How can a small helical protein get a grip on loops that mix greasy and aromatic side chains with histidines and acids? Covering a nonpolar group is usually favorable, but covering a charge beside it can be costly. That was the problem posed by this site on a flavodoxin from Bacteroidota.

The target sequence was: MIHYNMKKTALIFWPESGNVDNVANKIVERFNSDEIAKVSVRDVNDKILSECDNWIIGGSTVGSHVWEDADDSNKWHTFFKHLDEIDLSKKTVAFYGLGDQILYPHHFVDGLGVLQEEFEKRNAKITGQWPTDGYKFFESDGQKDGKFFGLALDEDNQDELTDERIDKWLSIIKKDFK

The starting design, a 64-residue minibinder, was: GLEELQAQLEALFATLKVLHTRLKALKAAGDDSSETAEAIEQTKQEMQETKSVARGVVKEMKAQ

In silico complex, binder last:
């Protein structure tokens, strides 16, 4: 039997060239290079999606504010439509989301809520819930009952906490990853 | 101040939501949507300008 999949984890993110991408690099650095494949939503393909059992999905708005950026929304919409062709029940997924809790205190990391809904309705095993303690927002679609649906990060106002938050969060999700 | 800029950003979000709902309705009816599309772009521009000012205010507060 030939083993074709040397990487168990896919890190799938959008958009490129900003804080989401920079956080993706920080996360990848905490894995051996043969353990994780970093891929933009634009470049995701059936091979990566079928072969990786563990998924980390990173975004900012993730189409929660379609009226702000139609291109961003189209990228996420295309990705979610592609998931309709895949059995996600064998996948373990975790999310990270970026937001600015000071400028948008009523919309902090709403994209985590979009990710939760889209993967939950497709029966993925979701891990990596994260406490809302230590944040200064008023409202978020990305949390319920004091827990974010994934890792919430604020590179504009709390960037000094990012490395510690990533380290702790990865220790949580790796327990559930295959 | 920052509180006023936060309120302005919320108002601009609300405006964009209304304009996108209107745009969708106009397109579904086969009606001209060009004025609504232009209003969306103008509102996005105003939002970016407001964000830039707000980030400057936050940066100034941290430096003081």
């Amino acid at each position: 039997m030939i083993h074709y999949n040397m990487k168990k984890t896919a890190l799938i993110f959008w958009p490129e060239s900003g804080n989401v991408d920079n956080v993706a690099n920080k996360i990848v650095e905490r894995f051996n290079s043969d353990e994780i494949a970093k891929v933009s939503v634009r470049d995701v393909n059936d091979k990566i999606l079928s072969e990786c059992d563990n998924w980390i999905i990173g975004g900012s708005t993730v189409g929660s504010h379609v009226w702000e950026d139609a291109d961003d929304s189209n990228k996420w919409h295309t990705f979610f439509k592609h998931l309709d062709e895949i059995d996600l029940s064998k996948k373990t997924v975790a999310f990270y989301g970026l937001g600015d809790q000071i400028l948008y205190p009523h919309h902090f990391v709403d994209g985590l809520g979009v990710l939760q809904e889209e993967f939950e309705k497709r029966n993925a095993k979701i891990t990596g819930q994260w406490p809302t303690d230590g944040y200064k927002f008023f409202e978020s679609d990305g949390q319920k009952d004091g827990k974010f649906f994934g890792l919430a990060l604020d590179e504009d106002n709390q960037d000094e906490l990012t490395d510690e938050r990533i380290d702790k969060w990865l220790s949580i999700i790796k327990k559930d990853f295959k | 101040g920052l509180e006023e800029l936060q309120a302005q950003l919320e108002a601009l979000f609300a405006t964009l939501k209304v304009l996108h709902t209107r745009l969708k309705a106009l397109k579904a009816a086969g009606d001209d949507s060009s004025e609504t599309a232009e209003a969306i772009e103008q509102t996005k521009q105003e939002m970016q300008e407001t964000k830039s000012v707000a980030r400057g205010v936050v940066k100034e507060m941290k430096a003081q």

All structures and outcomes here were computed rather than measured, with each effect judged by how one predicted interface scored against another. Every mutant was made from the running best and compared with it, and mutations always refer to the binder.

We begin on helix 1 with L16F, which replaced a leucine resting against the target's W67. This mutant was predicted to bind far worse than the starting design. It could not be placed reliably on the target, perhaps because the rigid ring needed more room than the leucine had.

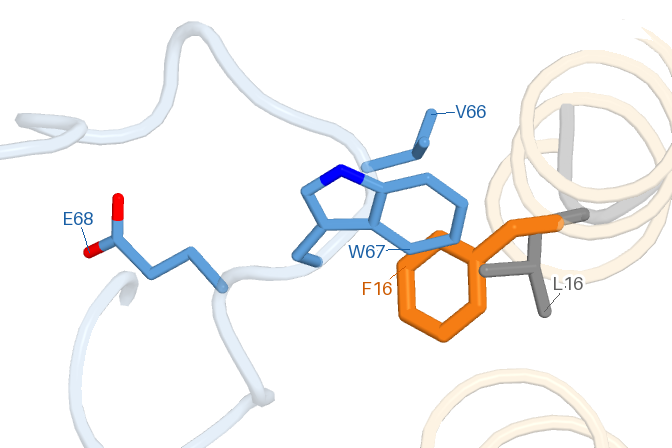
L16F near the target's V66, W67 and E68, with the old side chain gray, the new one orange and target residues blue. These views use one predicted model apiece and draw its polar contacts as dashes; the description keeps to bonds found in a majority of the models.

F13L made the opposite exchange a turn away, where phenylalanine lay against the target's H65 and H107. It was predicted to boost binding and became the running best. Leucine kept H107 and traded H65 for W67, suggesting that a smaller, branched hydrophobe fitted more easily among these rings.

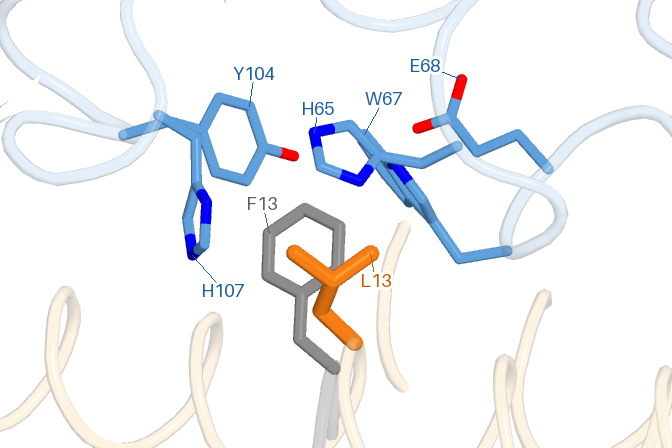
F13L among the target's H65, W67, Y104 and H107.

On helix 2, E38A removed a glutamate that had no lasting contact with the target. The score was essentially unchanged, and the mutation was not kept. Alanine made no contact either. The binder's K44 lost its hydrogen bond to the backbone of the target's E68, apparently at little cost.

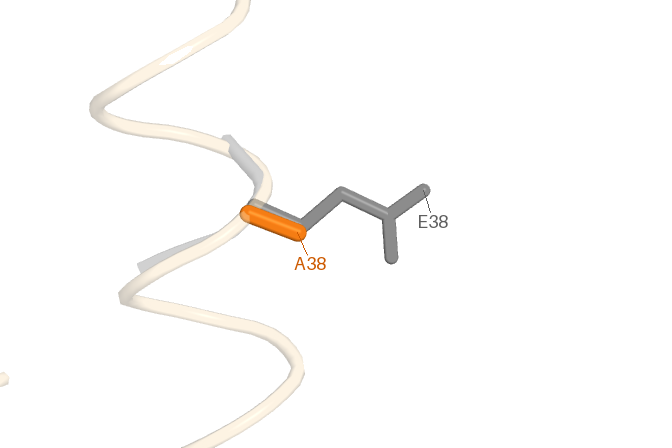
E38A, with no target residue close enough to draw.

T21Q lengthened a polar side chain on helix 1 that also stood clear of the target. This mutant was predicted to bind about as well, so threonine stayed. Glutamine found no partner, which may explain the indifference, and the same hydrogen bond from the binder's K44 disappeared.

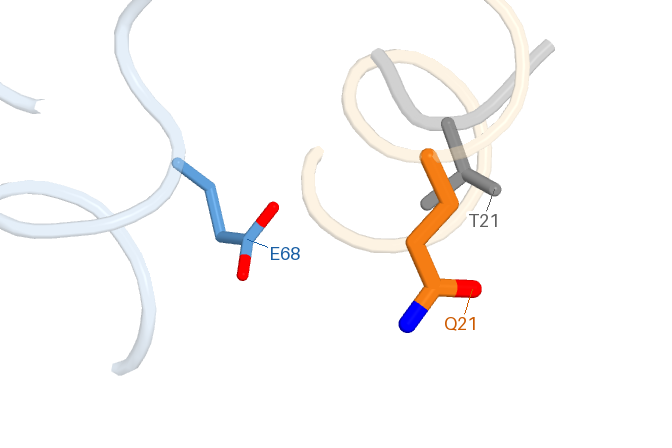
T21Q with the target's E68.

E10H changed a helix 1 glutamate that was hydrogen-bonded to the target's H107. It was inferior by the score and was set aside. Histidine leaned on H107 without the bond, while the binder's L16 picked up the target's V66. Packing was probably a poor substitute for a carboxylate, a strong hydrogen bond acceptor.

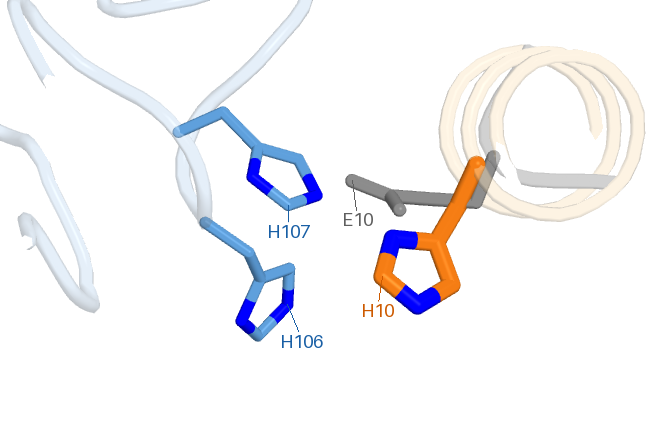
E10H beside the target's H106 and H107.

Now consider R55A on helix 2. The arginine formed salt bridges with the target's D100 and D156 and lay against its L103. Trimming it was predicted to diminish binding, so arginine remained. Alanine reached none of these partners, and the binder's K44 let go of the target's E68. New contacts from binder L13 to target V66 and binder H20 to target E68 seemingly could not replace a side chain that served both the acids and the leucine.

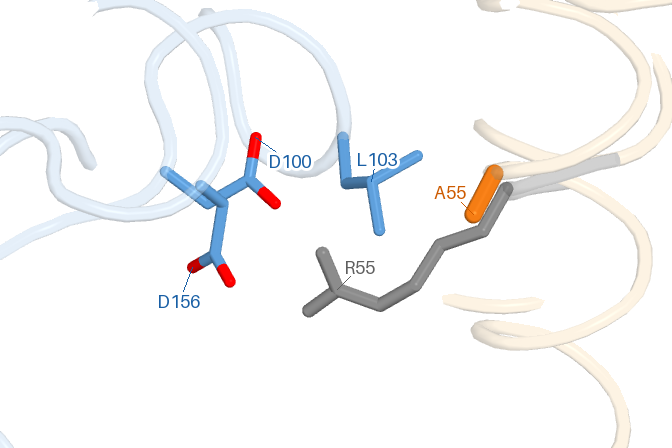
R55A facing the target's D100, L103 and D156.

K24H+K51E changed a lysine on each helix. K24 had no stable target contact, whereas K51 formed a salt bridge with the target's E68. The pair was predicted to bind better and became the running best. In a shifted pose, H24 met the target's V66, while E51 lay along L103 and Y104 and hydrogen-bonded to that tyrosine. The binder's L13 and L16 gained the target's L103, and its H20 gained H107, but its Q6, L9 and E10 lost their respective links to I102, Y104 and H107. The bond to tyrosine may have helped, though neither mutation could be credited alone.

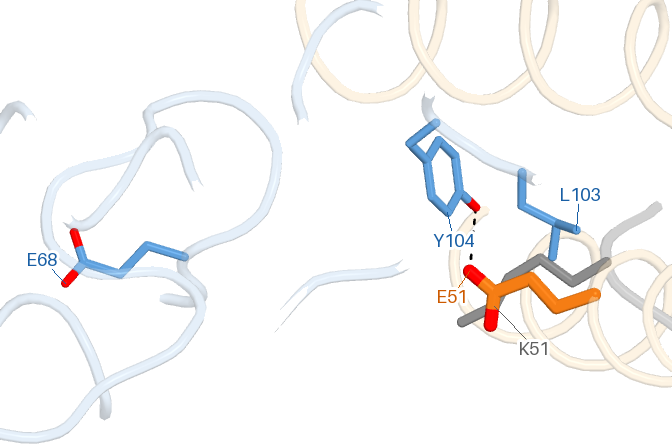
K51E with the target's E68, L103 and Y104.

A54Q put a longer, polar side chain where a helix 2 alanine touched the target's L103. By the score it was far inferior, and it was discarded. No dependable binding pose emerged. A plausible reading is that the helix approached L103 too closely to admit much more than a methyl group.

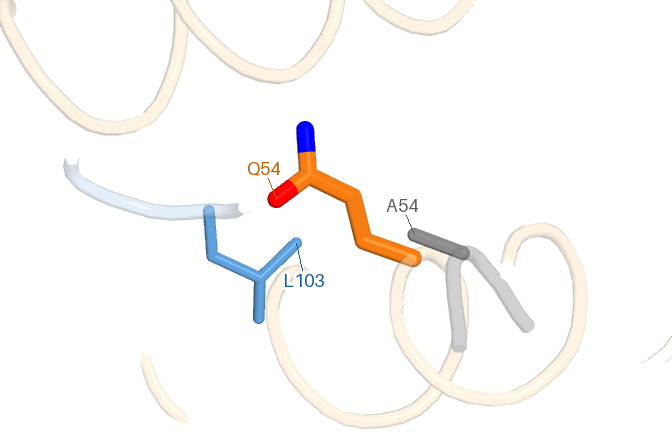
A54Q next to the target's L103.

L13P replaced the helix 1 leucine that by now also rested on the target's L103. The mutant was predicted to bind much worse and was dropped. Its placement was uncertain, but proline lacks the amide hydrogen that a helix relies on and probably distorted this stretch.

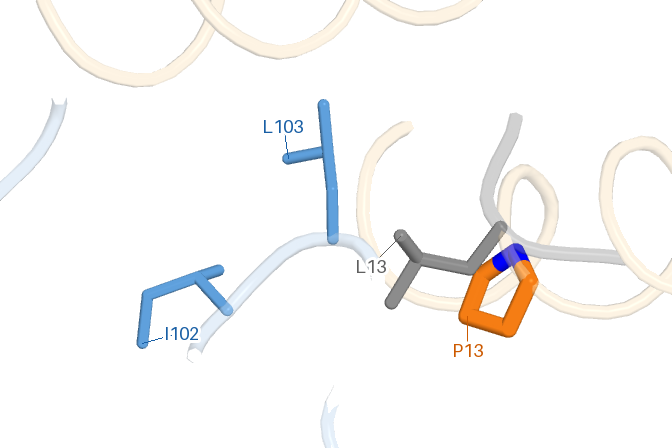
L13P laid onto the earlier design's pose, with the target's I102 and L103.

Further along helix 1, A28I enlarged an alanine with no persistent target contact. This was predicted to diminish binding sharply, so alanine stayed. The complex had no convincing arrangement, and the contacts did not explain why.

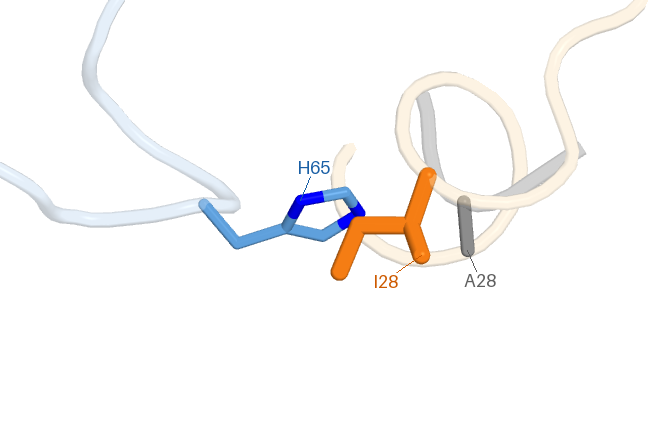
A28I laid onto the earlier design's pose, near the target's H65.

T21Q then came up again, now in a binder carrying K24H+K51E, with the threonine still out of contact. This time it was superior by the score and became the running best. Glutamine did not engage the target, yet the pose moved. The binder's Q6 regained the backbone of the target's I102, and its L9 settled on L103 and Y104, while its L13 and L16 left L103 and its H20 left H107. The benefit was presumably indirect and depended on the accompanying mutations.

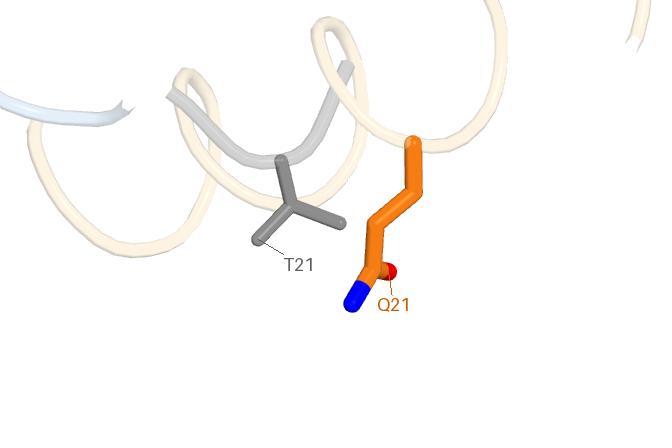
T21Q with the old binder laid onto the new pose and no target residue near enough to draw.

K44Y replaced a helix 2 lysine that only grazed the target's E68 and D69. The mutant was predicted to bind far worse and was not retained. It gave no trustworthy pose. A bulky, neutral ring may have suited this acidic edge less well than a flexible positive charge.

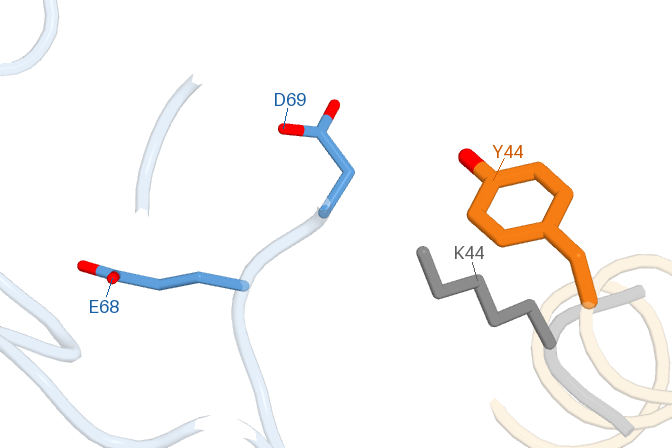
K44Y laid onto the earlier design's pose, beside the target's E68 and D69.

E51F exchanged the helix 2 glutamate that touched the target's L103 and Y104 and hydrogen-bonded to the latter. It proved greatly inferior by the score, leaving glutamate in place. Phenylalanine still touched both residues but could not form the bond, and the binder's L9 lost L103. This suggested that the polar link to tyrosine mattered more than added nonpolar surface.

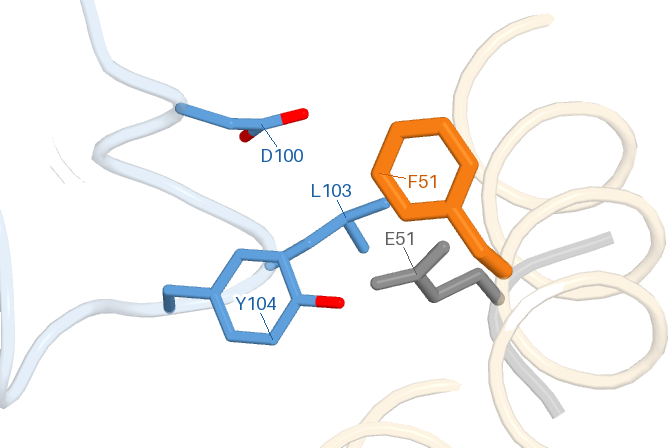
E51F with the target's D100, L103 and Y104.

Back on helix 1, L9F altered the leucine nestled against the target's L103 and Y104. The change was predicted to diminish binding greatly and was rejected. The ring held only Y104, and the binder's A54 also lost L103, although its E10 gained packing against H107. The added bulk may have pried the binder away from L103.

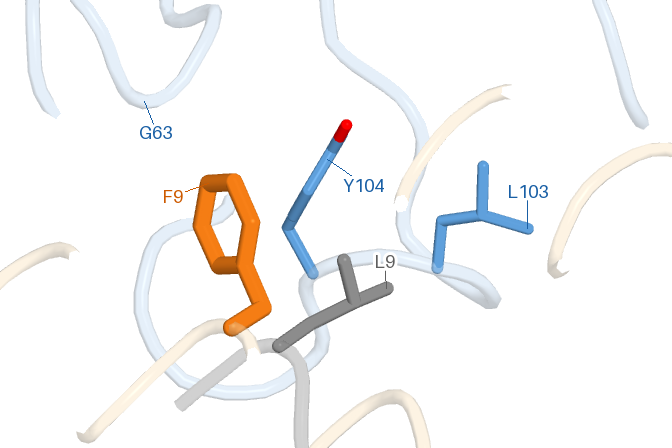
L9F near the target's G63, L103 and Y104.

K44R kept the positive charge where lysine brushed the target's E68 and D69. This mutant was predicted to bind much worse, and lysine was retained. Arginine did engage the target, packing against W67 and D69, hydrogen-bonding to the W67 backbone and forming a salt bridge with D69. But the pose shifted. The binder's L13, H20 and L23 gained the target's L103, W67 and V66, respectively, while its Q6 lost I102 and its L9 lost L103 and Y104. Attractive local contacts seemingly came at the expense of the overall fit. Taken with tyrosine, this hinted that charge alone was not enough and that a broad, flat end group was unwelcome.

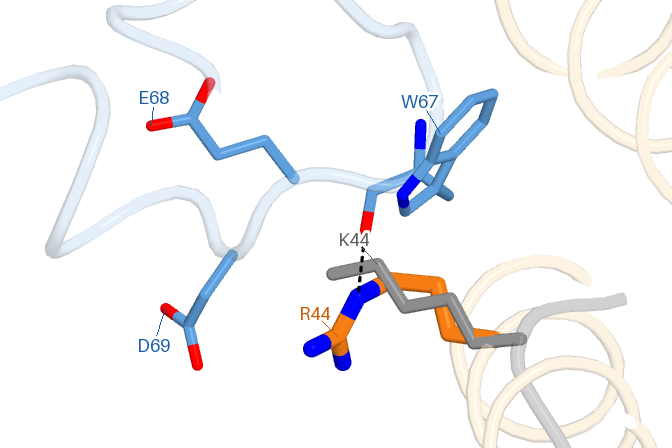
K44R beside the target's W67, E68 and D69.

L9F+L13N changed two helix 1 leucines, the first touching the target's L103 and Y104, the second its V66, W67, Y104 and H107. The combination was far inferior by the score and was not adopted. F9 contacted W67 and Y104, and N13 only W67. The binder's L16 also gained W67 and its K62 bonded to the target's D156 backbone, while its M47 lost Y104. A small amide probably filled the hydrophobic space poorly, but L9F had fared badly alone, so the asparagine's share was unclear.

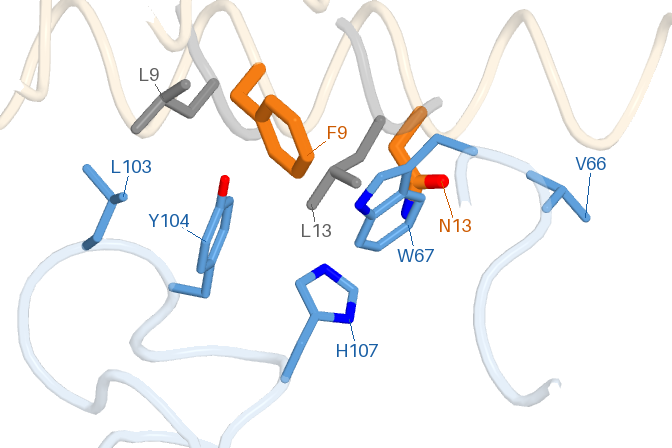
L9F+L13N among the target's V66, W67, L103, Y104 and H107.

The best design overall carried F13L+T21Q+K24H+K51E. It had a confidently modelled interface and was predicted to bind far better than the start.

Its sequence was: GLEELQAQLEALLATLKVLHQRLHALKAAGDDSSETAEAIEQTKQEMQETESVARGVVKEMKAQ

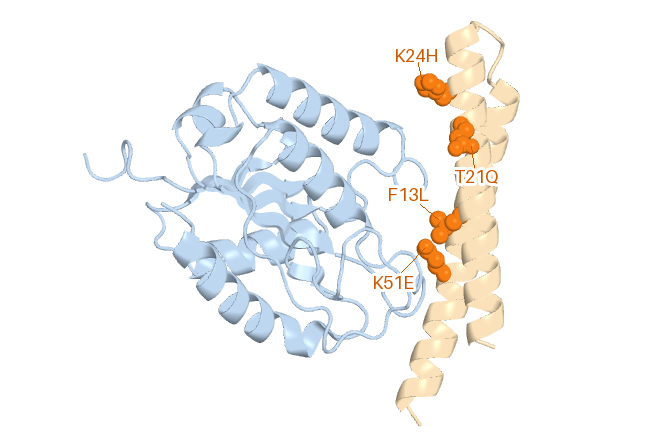
The whole final complex, with the target pale blue, the binder pale orange and side chains that differ from the start as orange spheres.

So what did this target want from a binder? The predictions favored modestly sized aliphatic side chains against its hydrophobic loops: binder L9 on target L103 and Y104, L13 among V66, W67, Y104 and H107, L16 on V66, and a small A54 against L103, with the binder's M47 also covering Y104. Around these they favored matched polar partners, with binder E10 bonding to target H107, E51 to Y104, and R55 pairing with D100 and D156. The binder's Q6 and H20 bonded to the target backbone at I102 and H65, though neither was varied. Q21 helped only in the later background, and H24 was never tested alone.

The predictions argued against phenylalanine at binder positions 9, 13, 16 and 51, proline within helix 1, added bulk at 28 or 54, and tyrosine or arginine in place of K44. Above all, they favored a good fit across the whole site over extra contacts at any one position.